Biochemist: The target is a DUF2922 domain-containing protein from a Bacillota bacterium, possibly a single domain of it: METTLQLVFLNAGGGRVTLSIPQPLADLTAVTVEAAMDQIINANVFVSAGGGLTSKVRAVLVSRQTEEIAEF

The starting design is an 80-residue minibinder: SNDEVFEPVENLSEKVIEKAAREVLKKFGSKARYVSALELPEQEEKVYLSTFVDEKGNVYLVIIDEDANIYLAIELAKAQ

How does it sit on the target?

Structural biologist: All the structures and binding outcomes here are computed, not measured. The binder's first strand pairs with a target strand, with Glu4 and Phe6 making backbone hydrogen bonds to the stretch containing target Arg16 and Thr18. Binder Leu49, Thr51 and Leu61 gather around target Ile21, while binder Leu72 and Ile74 lie against the target helix carrying Ala36, Gln39 and Ile40.

Biochemist: What does the binder mutation A68E do?

Structural biologist: Ala68 sits in a loop with no lasting target contact. The mutation is predicted to boost binding, so this variant becomes the parent, the design that further mutations build on. Glu68 makes no steady contact either. Elsewhere, binder Asp3 gains a hydrogen bond to the backbone of target Arg16, and binder Val5 and Val53 meet target Thr18 and Pro24, respectively. Any effect seems indirect.

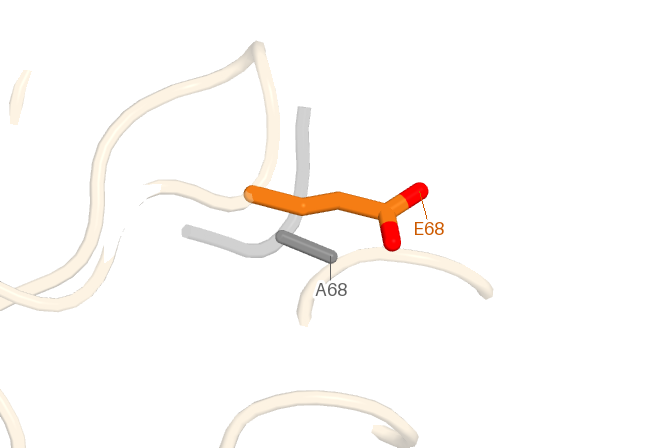
A68E, with the old side chain gray and the new one orange; target residues, otherwise blue, are too distant to appear. These views use one predicted model apiece and draw its polar contacts as dashes; only those that persist from model to model count as bonds in the text.

Biochemist: And F6L/E68G?

Structural biologist: Phe6 rests against target Val17 and Leu19 and pairs its backbone with target Thr18 and Ser20, while Glu68 has no steady partner. Together the mutations are predicted to diminish binding. Leu6 keeps only target Thr18 and Leu19, and Gly68 stays unengaged. Leucine may cover the strand less well than an aromatic ring, but losing Glu68 could also matter.

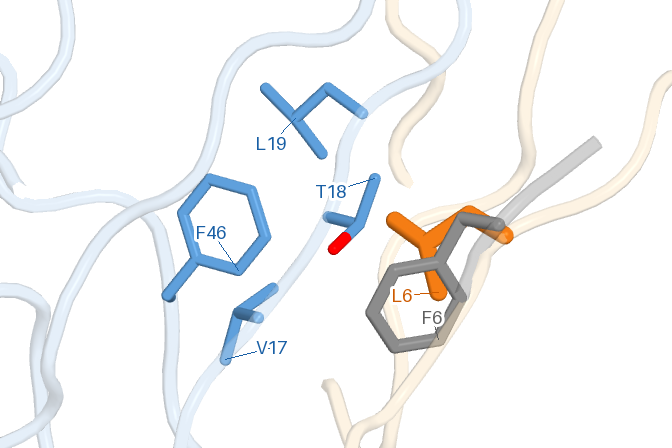
F6L beside target Val17, Thr18, Leu19 and Phe46.

Biochemist: What about D3T?

Structural biologist: Asp3, in the loop before the first strand, hydrogen-bonds to the backbone of target Arg16. Threonine there is predicted to diminish binding. It only grazes that arginine, although binder Asn2 picks up a backbone bond to it. The aspartate's carboxylate may secure this end of the strand better.

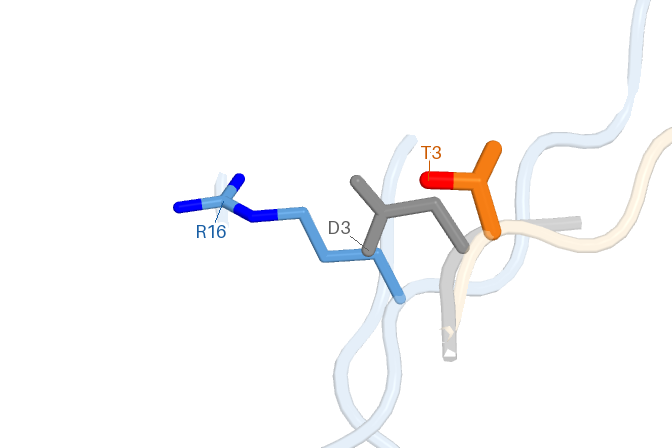
D3T next to target Arg16.

Biochemist: How does L76M fare?

Structural biologist: Leu76, on the fifth strand, leans on target Leu5. Predicted binding is about the same, and the parent stays. Met76 reaches target Leu28, Thr32 and Ala36 instead, so one patch of packing probably substitutes for another.

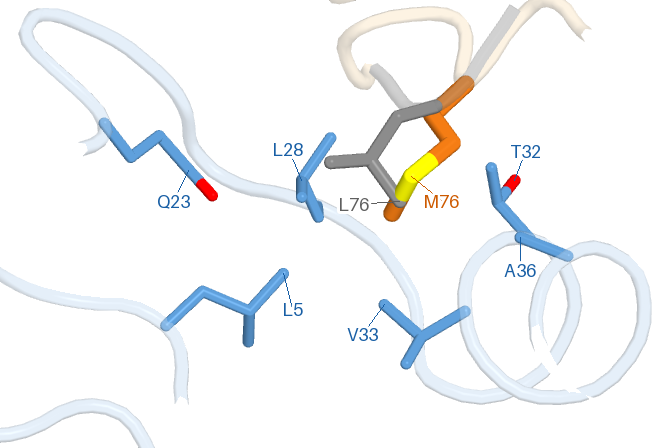
L76M among target Leu5, Leu28, Thr32 and Ala36.

Biochemist: What happens with K78Y?

Structural biologist: Lys78, in the binder's tail, forms a backbone hydrogen bond with target Asp27. This swap is predicted to diminish binding sharply. The variant has no reliable placement on the target. Tyrosine could make the same backbone bond, so I suspect its bulk, or the loss of positive charge near that aspartate.

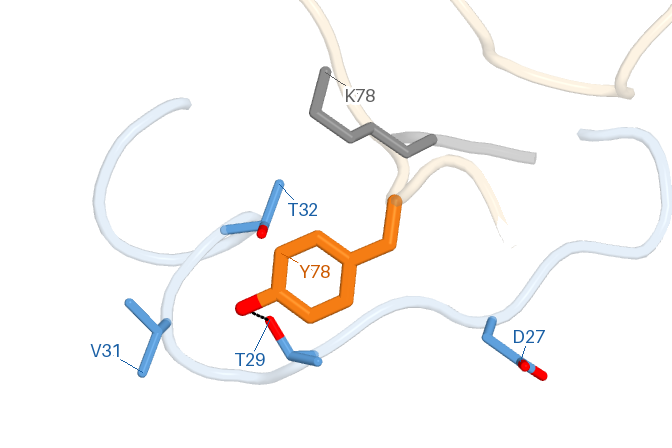
K78Y with target Asp27, Thr29, Val31 and Thr32.

Biochemist: And E44K/L49I?

Structural biologist: Glu44 is a loop residue without a steady contact, and Leu49, on the third strand, touches target Ile21. The pair is predicted to diminish binding greatly, leaving the bound arrangement uncertain. Isoleucine branches closer to the backbone and might fit poorly, but its effect cannot be separated from the charge reversal.

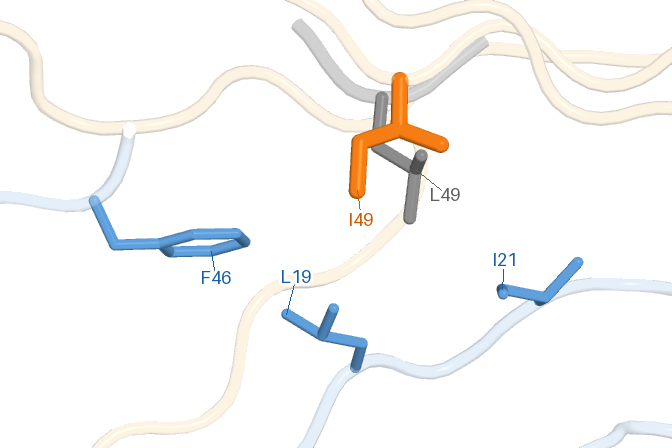
L49I near target Leu19, Ile21 and Phe46.

Biochemist: What comes of N2E/T51M?

Structural biologist: Asn2, near the binder's amino terminus, brushes target Gly15 and Arg16, while Thr51 on the third strand meets target Ile21. Combining these mutations is predicted to diminish binding severely. No convincing complex emerges. The longer methionine may crowd the packing around target Ile21, though either mutation could be responsible.

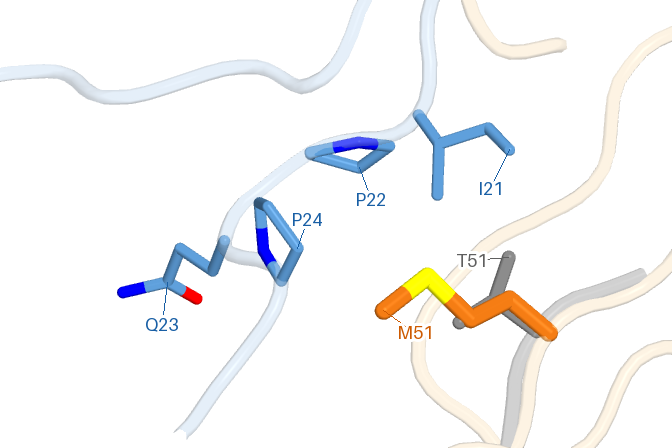
T51M alongside target Ile21, Pro22, Gln23 and Pro24.

Biochemist: What does E45V do?

Structural biologist: Glu45 lies in the loop before the third strand, without a persistent target contact. Valine here is predicted to boost binding, and it joins A68E in the parent. Val45 has no steady partner either. The mutation removes a negative charge, but the contacts do not explain the gain.

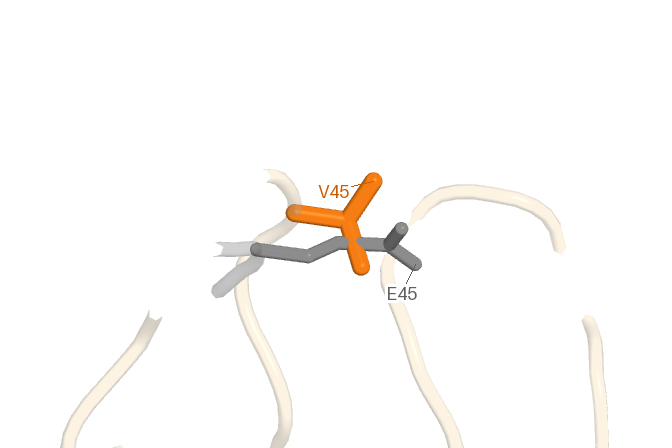
E45V, with no target residue near enough to draw.

Biochemist: How about L61A?

Structural biologist: Leu61 extends from the fourth strand onto target Ile21. Trimming it to alanine is predicted to diminish binding drastically, and the binder can no longer be placed with confidence. A methyl group probably leaves a gap in the hydrophobic cluster around that isoleucine.

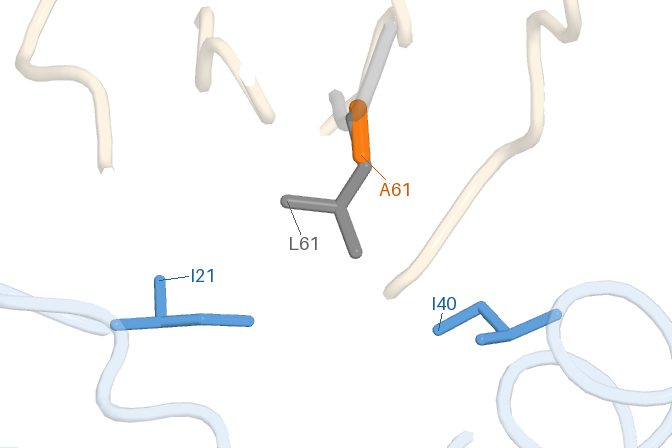
L61A facing target Ile21 and Ile40.

Biochemist: And N2W?

Structural biologist: Asn2 makes only glancing contact with target Gly15 and Arg16. Tryptophan is predicted to diminish binding by a wide margin, with no dependable bound structure. Both variants that replace Asn2 fare badly, so a small, neutral polar residue may suit this spot, although only this variant isolates the position.

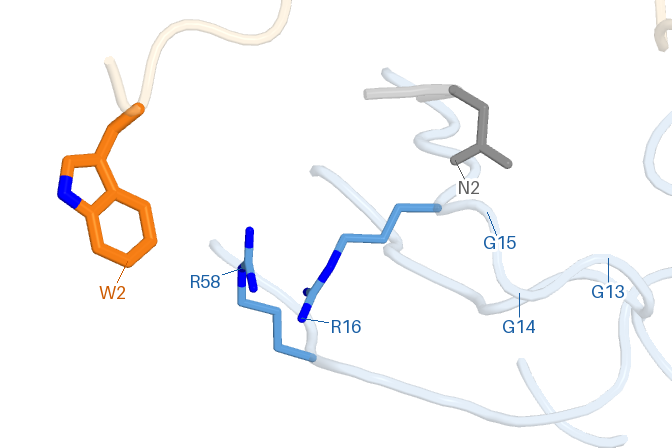
N2W laid onto the parent's pose, near target Gly13, Gly14, Gly15, Arg16 and Arg58.

Biochemist: What follows from A77R?

Structural biologist: Ala77, at the end of the fifth strand, lightly touches target Gln23, Ala26, Asp27 and Leu28. Arginine is predicted to leave binding essentially unchanged and is not kept. It skims target Leu28 and Thr32. The backbone bond to target Asp27 passes from binder Lys78 to Ala79, suggesting that the tail adjusts at little cost.

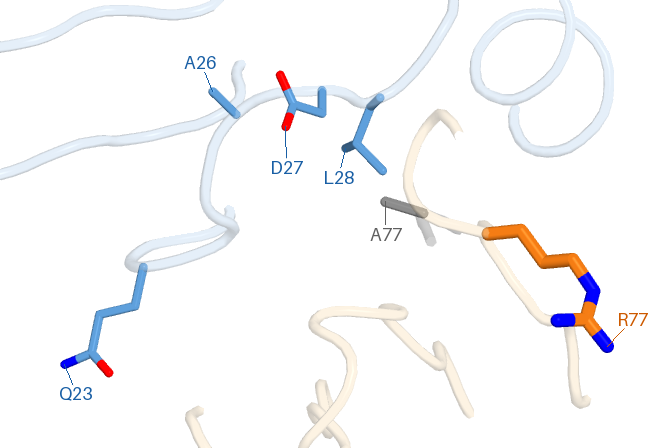
A77R beside target Gln23, Ala26, Asp27 and Leu28.

Biochemist: And A77H, at the same position?

Structural biologist: The parent still has alanine, with the same light contacts. Histidine is predicted to diminish binding. It grazes target Asp27, Leu28 and Thr32, and binder Lys78 again loses its backbone bond. This time no replacement bond appears, which may be what separates histidine from arginine.

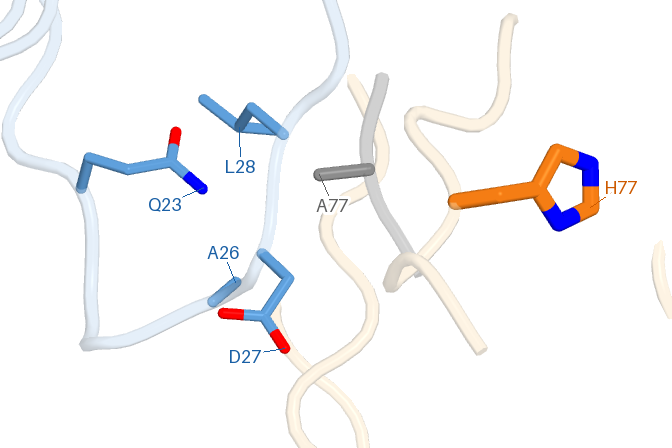
A77H beside target Gln23, Ala26, Asp27 and Leu28.

Biochemist: What is the effect of E7L?

Structural biologist: Glu7, just past the first strand, scarcely reaches target Ser20. The mutation is predicted to diminish binding steeply. Leu7 finds no steady partner, binder Glu4 loses its backbone pairing with target Thr18, and binder Phe6 loses its pairing with target Thr18 and Ser20. Despite new contacts elsewhere, the strand seems to peel away, so the glutamate may support it indirectly.

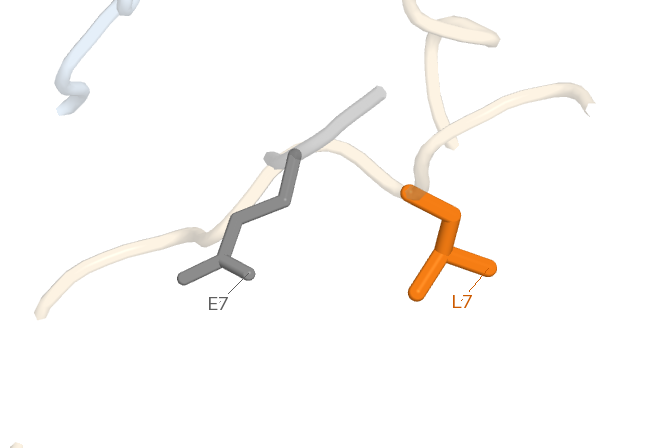
E7L, with the parent laid onto the variant's pose and no target residue close enough to show.

Biochemist: How does L40G/E42K turn out?

Structural biologist: Both sit in the loop after the second strand, where Leu40 lies against target Val45 and Phe46, and Glu42 brushes target Val47. The combination is predicted to boost binding, and both mutations enter the parent. Gly40 only grazes target Phe46, and Lys42 has no lasting contact. However, binder Leu38 now reaches target Phe46, binder Val47 meets target Val45, and binder Glu4 meets target Ala49. Glycine may let the neighbours settle closer, but neither mutation can be credited alone.

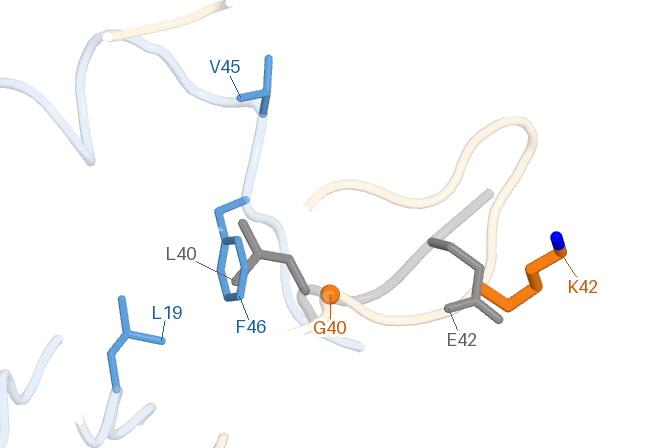
L40G/E42K near target Leu19, Val45 and Phe46.

Biochemist: What about L61E?

Structural biologist: Leu61 still rests on target Ile21. Glutamate is predicted to diminish binding, though it keeps that contact. The drop is milder than alanine's on the earlier parent. Glutamate's methylene groups probably fill some of the space that alanine leaves empty, while its charge suits the hydrophobic surroundings poorly.

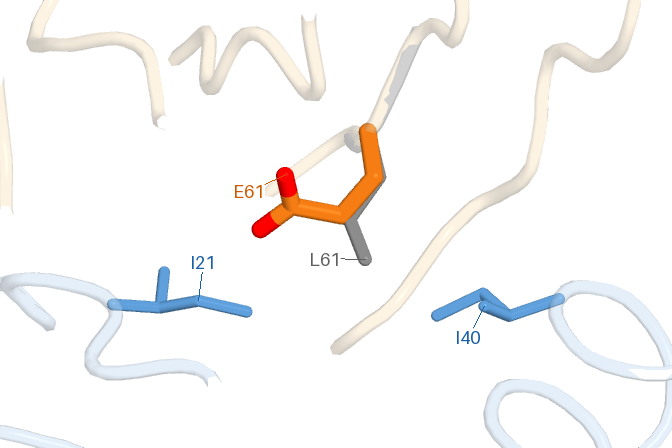
L61E facing target Ile21 and Ile40.

Biochemist: And S36L?

Structural biologist: Ser36, on the second strand, sits against target Pro22. Leucine there is predicted to diminish binding heavily. It still touches the proline, and some packing appears elsewhere, but binder Asp3, Val5 and Phe6 lose their links to target Arg16, Thr18 and Ser20, respectively. The larger side chain may act as a wedge that shifts the first strand.

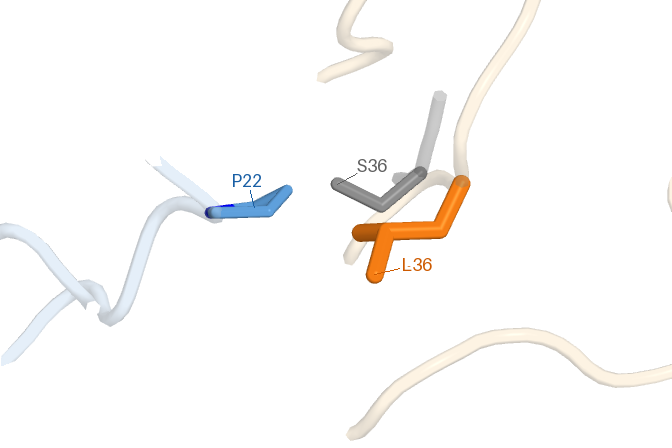
S36L against target Pro22.

Biochemist: What does E4A do?

Structural biologist: Glu4, on the first strand, pairs its backbone with target Arg16 and Thr18. It also nestles against a target loop, hydrogen-bonding to Ser48 and the backbone of Ala49 and Gly50. Alanine is predicted to diminish binding greatly. It barely reaches target Arg16, Val17 and Ser48, and binder Phe6 loses its backbone pairing too. The carboxylate probably anchors the strand by gripping that loop, which a methyl group cannot do.

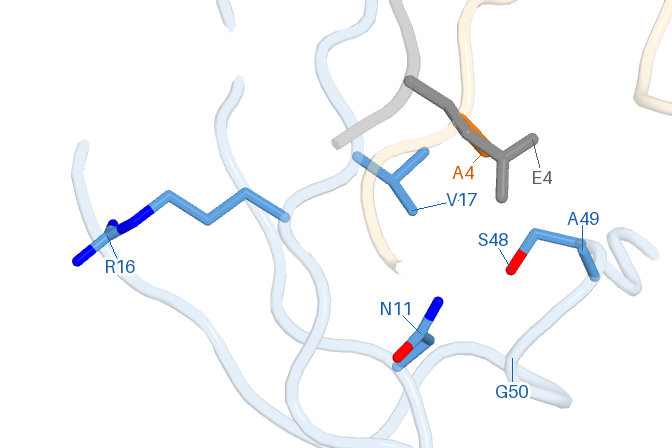
E4A among target Arg16, Val17, Ser48, Ala49 and Gly50.

Biochemist: Which design comes out best overall?

Structural biologist: The one carrying L40G/E42K/E45V/A68E. Together these mutations are predicted to boost binding far above the start, and the interface is modelled with confidence. Its sequence is: SNDEVFEPVENLSEKVIEKAAREVLKKFGSKARYVSALEGPKQEVKVYLSTFVDEKGNVYLVIIDEDENIYLAIELAKAQ

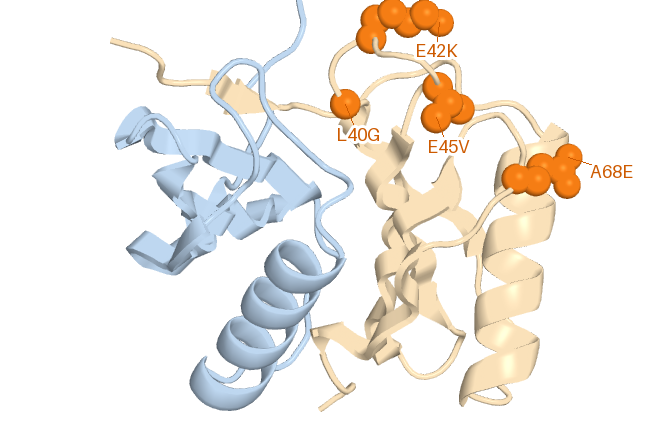
The final complex, with the target pale blue, the binder pale orange and the side chains changed by L40G/E42K/E45V/A68E as orange spheres.

Biochemist: So what does this target want from a binder?

Structural biologist: The predictions favor a binder strand paired with target Arg16, Thr18 and Ser20. On the binder, that means aspartate at position 3, glutamate at 4 to grip the target's Ser48 loop, and probably an aromatic ring at 6. Binder Asn2 and Glu7 are worth keeping despite their faint contacts.

They also favor a snug, uncharged surface beside that strand. Binder Thr51 and Leu61 cover target Ile21, binder Phe6, Leu38 and Leu49 meet target Phe46, and binder Leu72 and Ile74 lie along the target helix. Binder position 76 accepts leucine or methionine, and the tail appears to need a backbone bond to target Asp27.

The predictions argue against bulk at binder positions 2 and 36, tyrosine at 78, histidine at 77, and a small or acidic residue at 61. The predicted gains all come from loop mutations whose new residues hardly touch the target, so those loops look like the place to tune a design while preserving its strand pairing and hydrophobic packing.